Interviewer: The target is a bacterial DUF4143 domain-containing protein, possibly just one domain of it: MISRYGKTNEKILSPKKVYVADLGIKNLFTGFRDKGSSFENYVYTKIKNKDPHYIYENGIEIDFITSDKTIIEVKYNSDFNAKQKALFESFSENEKIIIKNIHDIEMLNN

The starting nanobody, numbered sequentially along its chain, is: QVQLVESGGSLVQPGGSLRLSCAASGRPLSNFTVGWFRQAPGKEREFVAAIVVISGVTNYADSAKGRFTLSRDNTKNTVYLQMNSLKPDDTAVYYCAALGYNVLYRRESSYAYWGQGTQVTVSS

A model of the two together, with the target as the first chain:
């Protein structure tokens, strides 16, 4: 489970996002029909020890920001829309990773 | 392998504009993040801007924000750095670099492929 990025009140009062710690259990109950959600959860399992939070501003969500301030967005078979791109770019000092496929996951170990 | 060639560096007056090109051969730049770095005499090379070519997502250093704009032309396998409102402090050799992941990294050590550089001089 991860909270919203922000001050303590924002973390506590905002909805939590839930991820499955073991994708095997998720695949047993849901199958592989939602490959985008399964891929995002796989990324979560790779970064869960980095204190991840989600970013949410004015109805726009970005998947993860980790304790080292790296921003990570999972874009499996999808692209940014203009509003999400603008929010993503507004964090100009942050290093950013866009995970489009398994190849990009290699960058999470760095 | 990808080979990068910068072009467009010249002498300009303060307040002027210049467009740098980073042309690639060997592989499509759509598989890369392209970064621009610059090195003034006696200084360490510093990050200027980067673009994840496939998505068009960018990062800019504070010194470049609002003055410099990245763009791409996939048909020419080229990334451009449009530099406006140039100042004497922008005088440097400008390098393009490429990294084979969809990441916006500011550290030069993360980039695998480098051009040879193009000189930009901003002087009266």
């Amino acid at each position: 489970m991860i909270s919203r990025y922000g001050k303590t009140n924002e973390k506590i009062l905002s909805p939590k996002k839930v991820y499955v710690a073991d994708l095997g259990i998720k695949n047993l109950f849901t199958g592989f029909r939602d490959k985008g959600s399964s891929f995002e959860n796989y990324v979560y399992t790779k970064i869960k020890n980095k204190d991840p939070h989600y970013i949410y501003e004015n109805g726009i969500e970005i998947d993860f920001i980790t304790s080292d301030k790296t921003i990570i967005e999972v874009k499996y078979n999808s692209d940014f829309n203009a509003k999400q791109k603008a929010l993503f770019e507004s964090f100009s000092e942050n290093e950013k990773i866009i995970i489009k496929n398994i190849h990009d996951i290699e960058m999470l170990n760095n | 392998q990808v080979q990068l060639v910068e072009s467009g560096g010249s002498l300009v007056q303060p307040g002027g504009s210049l467009r740098l090109s980073c042309a690639a051969s060997g592989r499509p730049l759509s598989n890369f993040t392209v970064g621009w770095f610059r090195q003034a005499p006696g200084k360490e090379r510093e990050f200027v801007a980067a673009i994840v070519v496939i998505s068009g997502v960018t990062n800019y250093a504070d010194s470049a924000k609002g003055r410099f704009t990245l763009s791409r032309d996939n048909t020419k396998n080229t990334v451009y750095l449009q530099m406006n409102s140039l100042k004497p402090d922008d005088t440097a050799v400008y390098y393009c670099a490429a990294l084979g992941y969809n990441v916006l990294y500011r550290r030069e050590s993360s980039y695998a492929y480098w051009g040879q550089g193009t000189q930009v001089t901003v002087s009266s």

Designer: Every statement about binding here comes from computed structures, with nothing measured.

Interviewer: What happens with N102Y and S110R, both in CDR3?

Designer: The pair gives a predicted loss. Binder N102 pairs backbones with target I98 and hydrogen-bonds to target D104, while binder S110 has no lasting contact. The mutant has no reliable placement, so its contacts cannot tell us which swap matters.

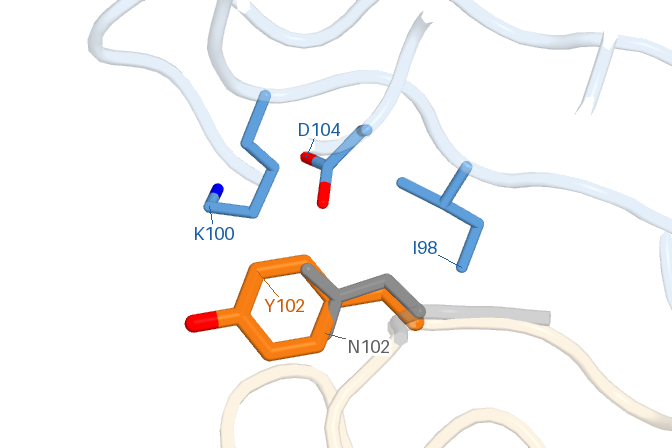
N102Y beside target I98, K100 and D104, with the old side chain gray, the new one orange and the target's residues blue. Each close-up shows one of several predicted models, with close polar atoms joined by dashes; the text goes by what most predictions agree on, which may be fewer bonds.

Interviewer: How about R106L, in the same loop?

Designer: That is a large predicted loss. The arginine forms a salt bridge with target E93 and hydrogen bonds with target S92 and E95. The mutant's position is uncertain, but leucine probably suits this acidic loop poorly.

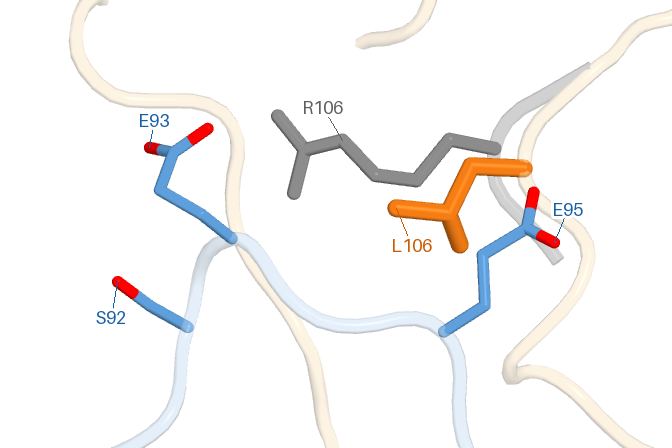
R106L laid onto the baseline's pose, near target S92, E93 and E95.

Interviewer: And V103L with L104K?

Designer: Another large predicted loss. Binder V103 rests against target I97 and M107, and binder L104 pairs backbones with target K96. No dependable complex emerges. Leucine may crowd the first site, or the new lysine may repel K96.

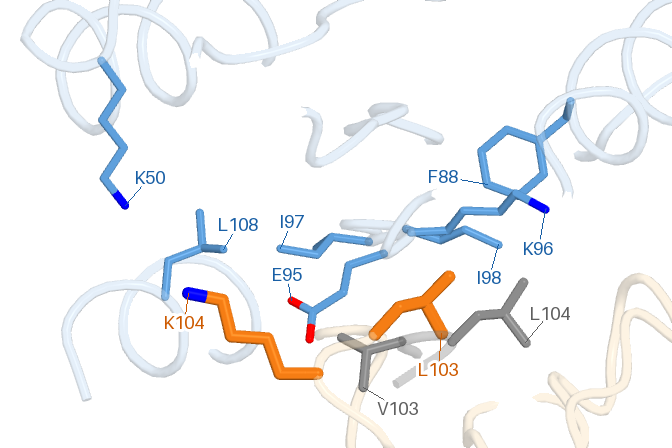
V103L and L104K around target K96, I97 and I98.

Interviewer: What about T58R in CDR2, together with N102F?

Designer: The predicted loss is large, with no settled binding position. Binder T58 holds target E89 through both backbone and side chain. Arginine changes that fit, and phenylalanine cannot hydrogen-bond to target D104, but their effects are inseparable here.

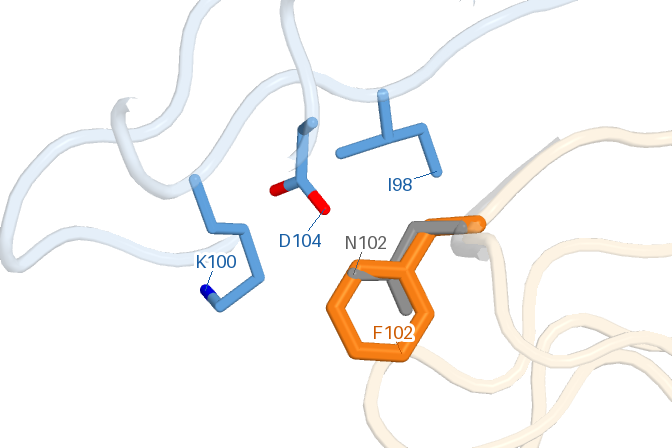
N102F beside target I98, K100 and D104.

Interviewer: Suppose we combine I54T in CDR2 with L104I?

Designer: That brings a predicted loss. Binder I54 only grazes target K100. Isoleucine at binder 104 branches near the backbone and might disturb the pairing with target K96, though the mutant is too uncertainly placed to tell.

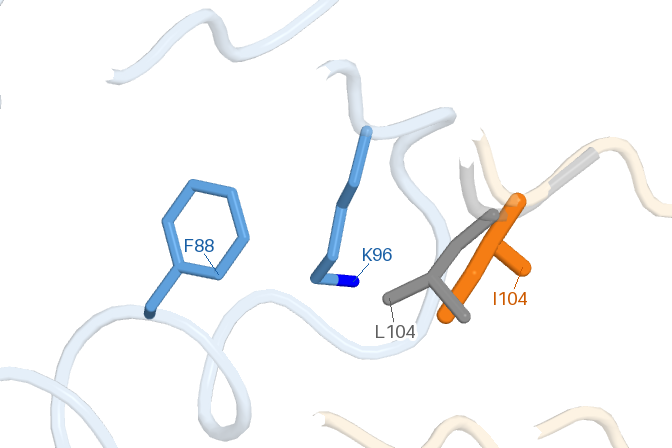
L104I near target F88 and K96.

Interviewer: What does N102Y do alone?

Designer: It causes a large predicted loss, without a trustworthy pose. In this baseline, the loop may struggle to fit a ring where asparagine meets target I98 and D104.

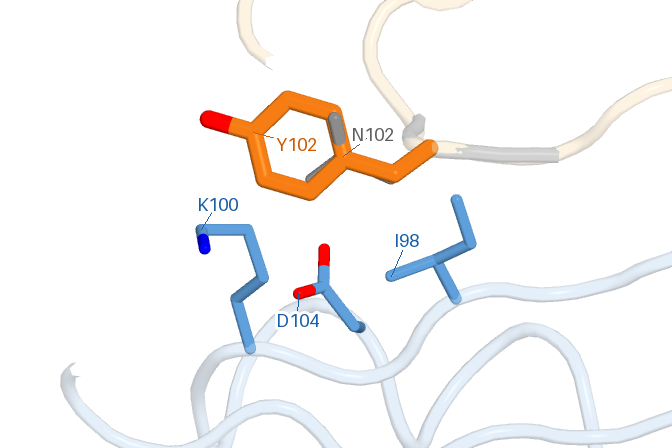
N102Y alone, with target I98, K100 and D104.

Interviewer: How do S55A in CDR2 and R107L in CDR3 fare?

Designer: Together they produce a large predicted loss. Binder S55 merely brushes target K85 and I98, whereas binder R107 forms a salt bridge with target E95. Removing that charge is the likelier cause, although the mutant has no clear placement and neither swap is isolated.

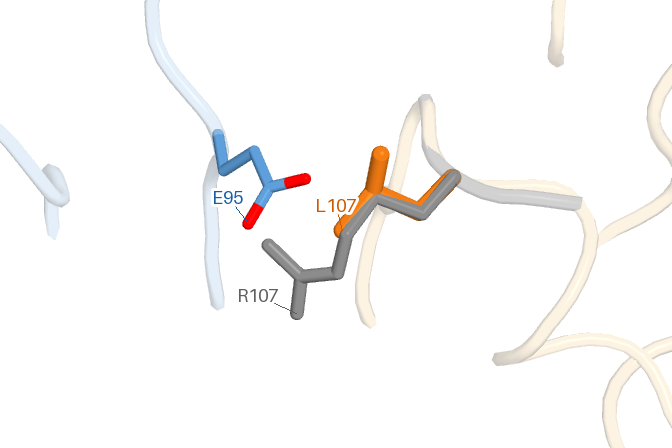
R107L laid onto the baseline's pose, beside target E95.

Interviewer: And T58I with N102P?

Designer: Again the predicted loss is large, and the pose uncertain. Isoleucine removes the hydroxyl that bonds to target E89. Proline lacks a backbone NH, so it could disrupt the pairing with target I98.

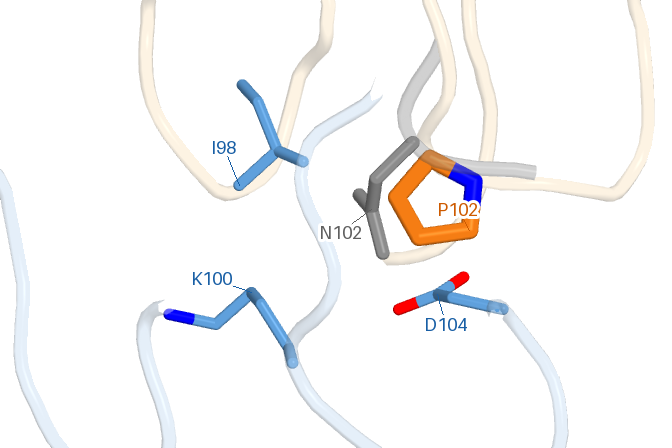
N102P laid onto the baseline's pose, near target I98, K100 and D104.

Interviewer: What comes of V103A?

Designer: A predicted gain, making this mutant the baseline. Alanine still touches target I97 and M107. Meanwhile, binder N59 in CDR2 trades hydrogen bonds with target N94 and K96 for one to the backbone of target S92. The smaller side chain may let the nanobody settle more comfortably.

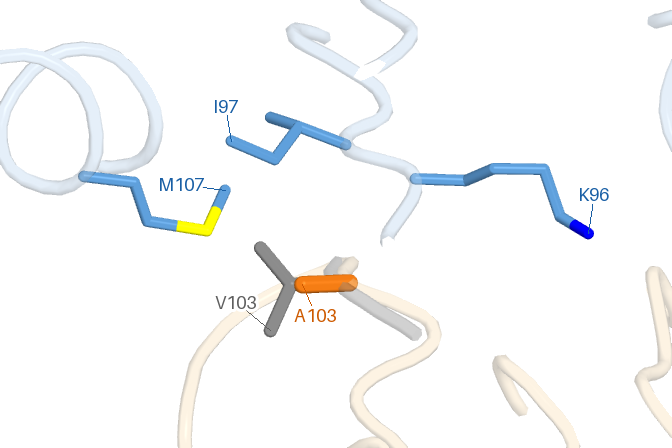
V103A beside target K96, I97 and M107.

Interviewer: From there, what about A103N with Y105I?

Designer: They give a large predicted loss and no convincing complex. Asparagine brings a bigger, polar group to hydrophobic target I97 and M107, and isoleucine replaces a ring lying against target E95 and I97. Either could be responsible.

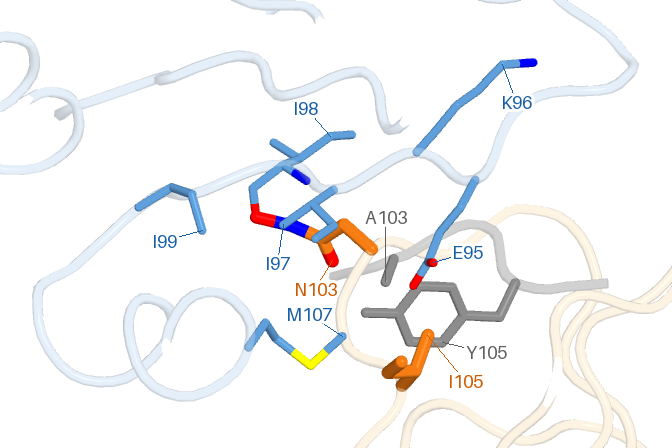
A103N and Y105I near target E95, I97 and M107.

Interviewer: What if T58I accompanies N102Y?

Designer: The prediction is essentially unchanged, so the baseline stays. Binder I58 keeps the backbone bond to target E89 but loses the side-chain bond. Binder Y102 preserves the pairing with target I98 and lies against target K100 and D104, without asparagine's hydrogen bond to D104.

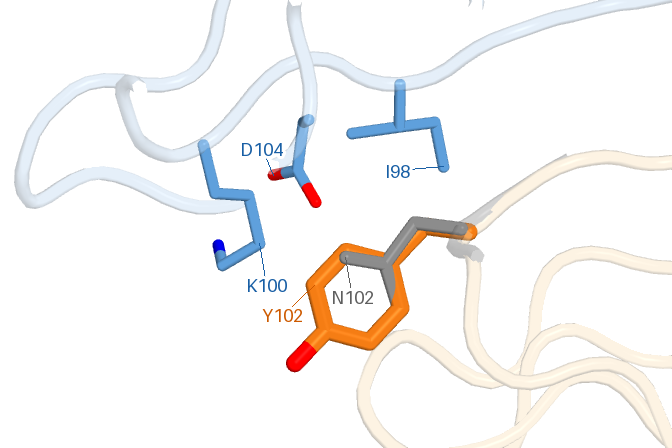
N102Y in the T58I mutant, against target I98, K100 and D104.

Interviewer: How about Y105P with R106K?

Designer: That mutant shows a large predicted loss. Proline hardly reaches the target, giving up tyrosine's packing on target E95 and I97. Lysine keeps the bond to target S92 but lacks the salt bridge to target E93, and binder V52 leaves target I98. I suspect the proline, though the swaps come together.

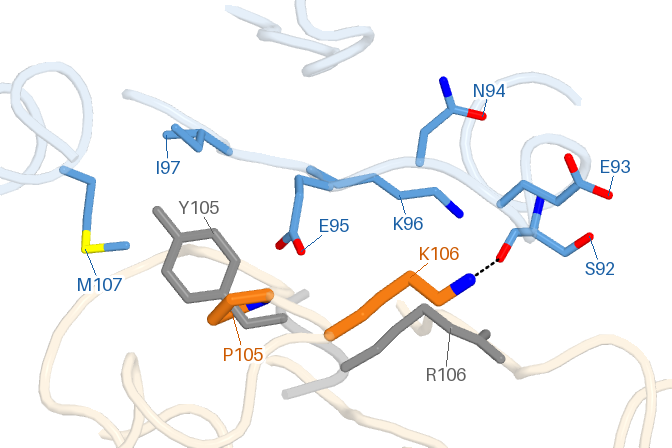
Y105P and R106K along target S92 to I97.

Interviewer: And N102Y alone, now that binder 103 is alanine?

Designer: There is no real predicted change, and it is not kept. New packing on target K100 may offset the lost bonds to target D104 and, from binder G100, to target H103. The same swap is very costly beside valine, so alanine seems to make the ring tolerable. The similar result with T58I also suggests that the threonine's hydroxyl is dispensable.

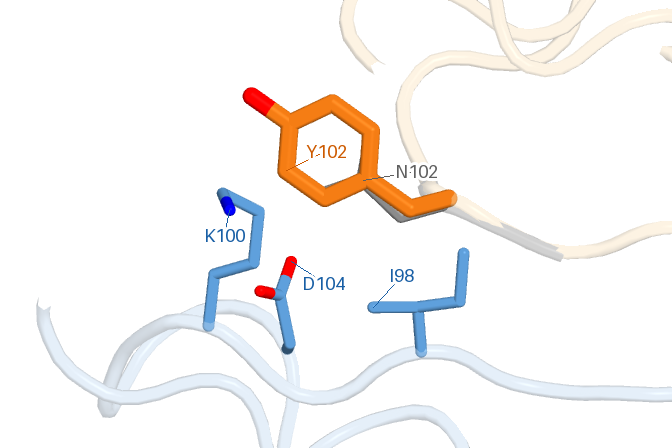
N102Y on the V103A baseline, with target I98, K100 and D104.

Interviewer: What follows from T58P with L104F?

Designer: A large predicted loss, with the nanobody's position unresolved. Both original residues make backbone bonds, to target E89 and K96 respectively. Proline could break the first, and a bulky ring could strain the second.

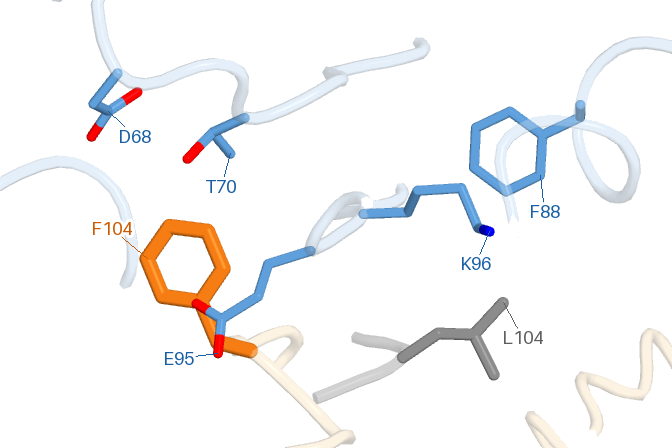
L104F laid onto the baseline's pose, near target F88, E95 and K96.

Interviewer: What about Y101M in CDR3?

Designer: The predicted loss is large. Tyrosine lies against target H103, E106 and M107 and hydrogen-bonds to E106, while methionine keeps only M107. Neighboring binder residues lose contacts too, suggesting that the ring and its hydroxyl anchor this stretch.

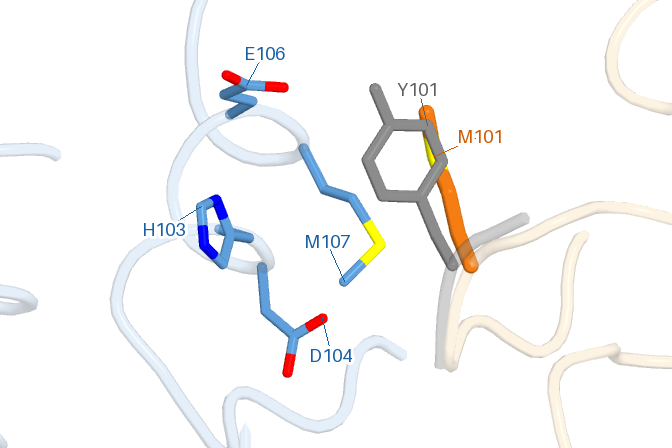
Y101M beside target H103, D104, E106 and M107.

Interviewer: And S55D together with N102Y?

Designer: This is a predicted gain, and both swaps enter the baseline. Where serine scarcely reaches target I98, aspartate touches target F80 and forms a salt bridge with target K100, despite the like charge of target D79 nearby. Binder Y102 sits as before. Since N102Y alone is neutral, S55D probably supplies the benefit.

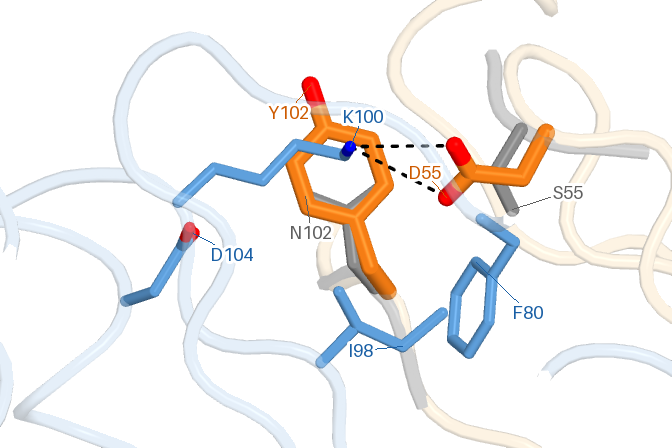
S55D and N102Y around target F80, I98, K100 and D104.

Interviewer: What do R106K and S110R do?

Designer: They yield a predicted gain and are both kept. In this baseline, binder R106 only bonds to the backbone of target S92. Lysine retains that bond and adds a salt bridge with target E93. Binder 110 goes from no lasting contact to a salt bridge with target E95, while binder V57 loses its packing on target E89. Either new bridge could explain the improvement.

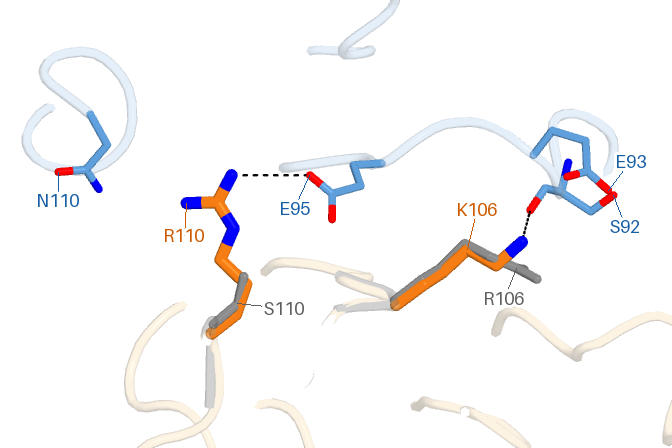
R106K and S110R near target S92, E93 and E95.

Interviewer: Which design comes out best overall?

Designer: That one, carrying S55D, N102Y, V103A, R106K and S110R. It shows a large predicted gain over the start, with a confidently modelled interface.

Its sequence is: QVQLVESGGSLVQPGGSLRLSCAASGRPLSNFTVGWFRQAPGKEREFVAAIVVIDGVTNYADSAKGRFTLSRDNTKNTVYLQMNSLKPDDTAVYYCAALGYYALYKRESRYAYWGQGTQVTVSS

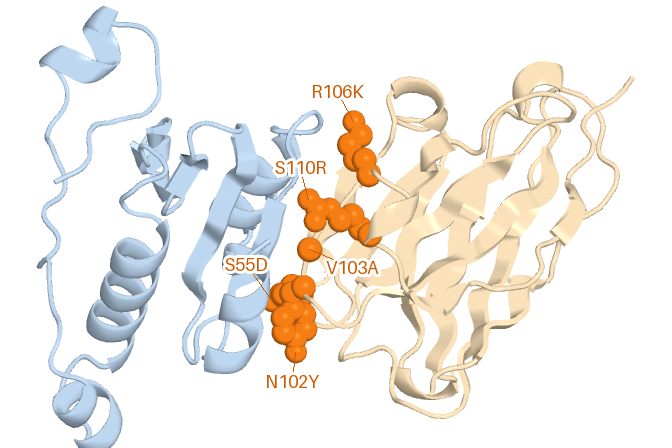
The whole final complex, with the target pale blue, the binder pale orange and the side chains that differ from the start as orange spheres.

Interviewer: So what does this target want from a binder?

Designer: The predictions favor a CDR3 that pairs backbones with the target's K96 to I98 strand through binder 102 and 104. They favor small alanine at binder 103, which appears to permit tyrosine at 102, and leucine remains at 104. Tyrosines at binder 101 and 105 cover target E106 and M107, and target E95 and I97, respectively. Positive side chains at binder 106, 107 and 110 suit acidic target E93 and E95.

In CDR2, the predictions favor aspartate at binder 55 facing target K100, alongside hydrophobic V57 against target F80 and F88, and a backbone bond from binder 58 to target E89. They argue against losing the ring at binder 101 or the charge at 106. Less firmly, because those swaps come in pairs, they disfavor larger residues at binder 103, leucine at 107, and prolines at 58, 102 or 105.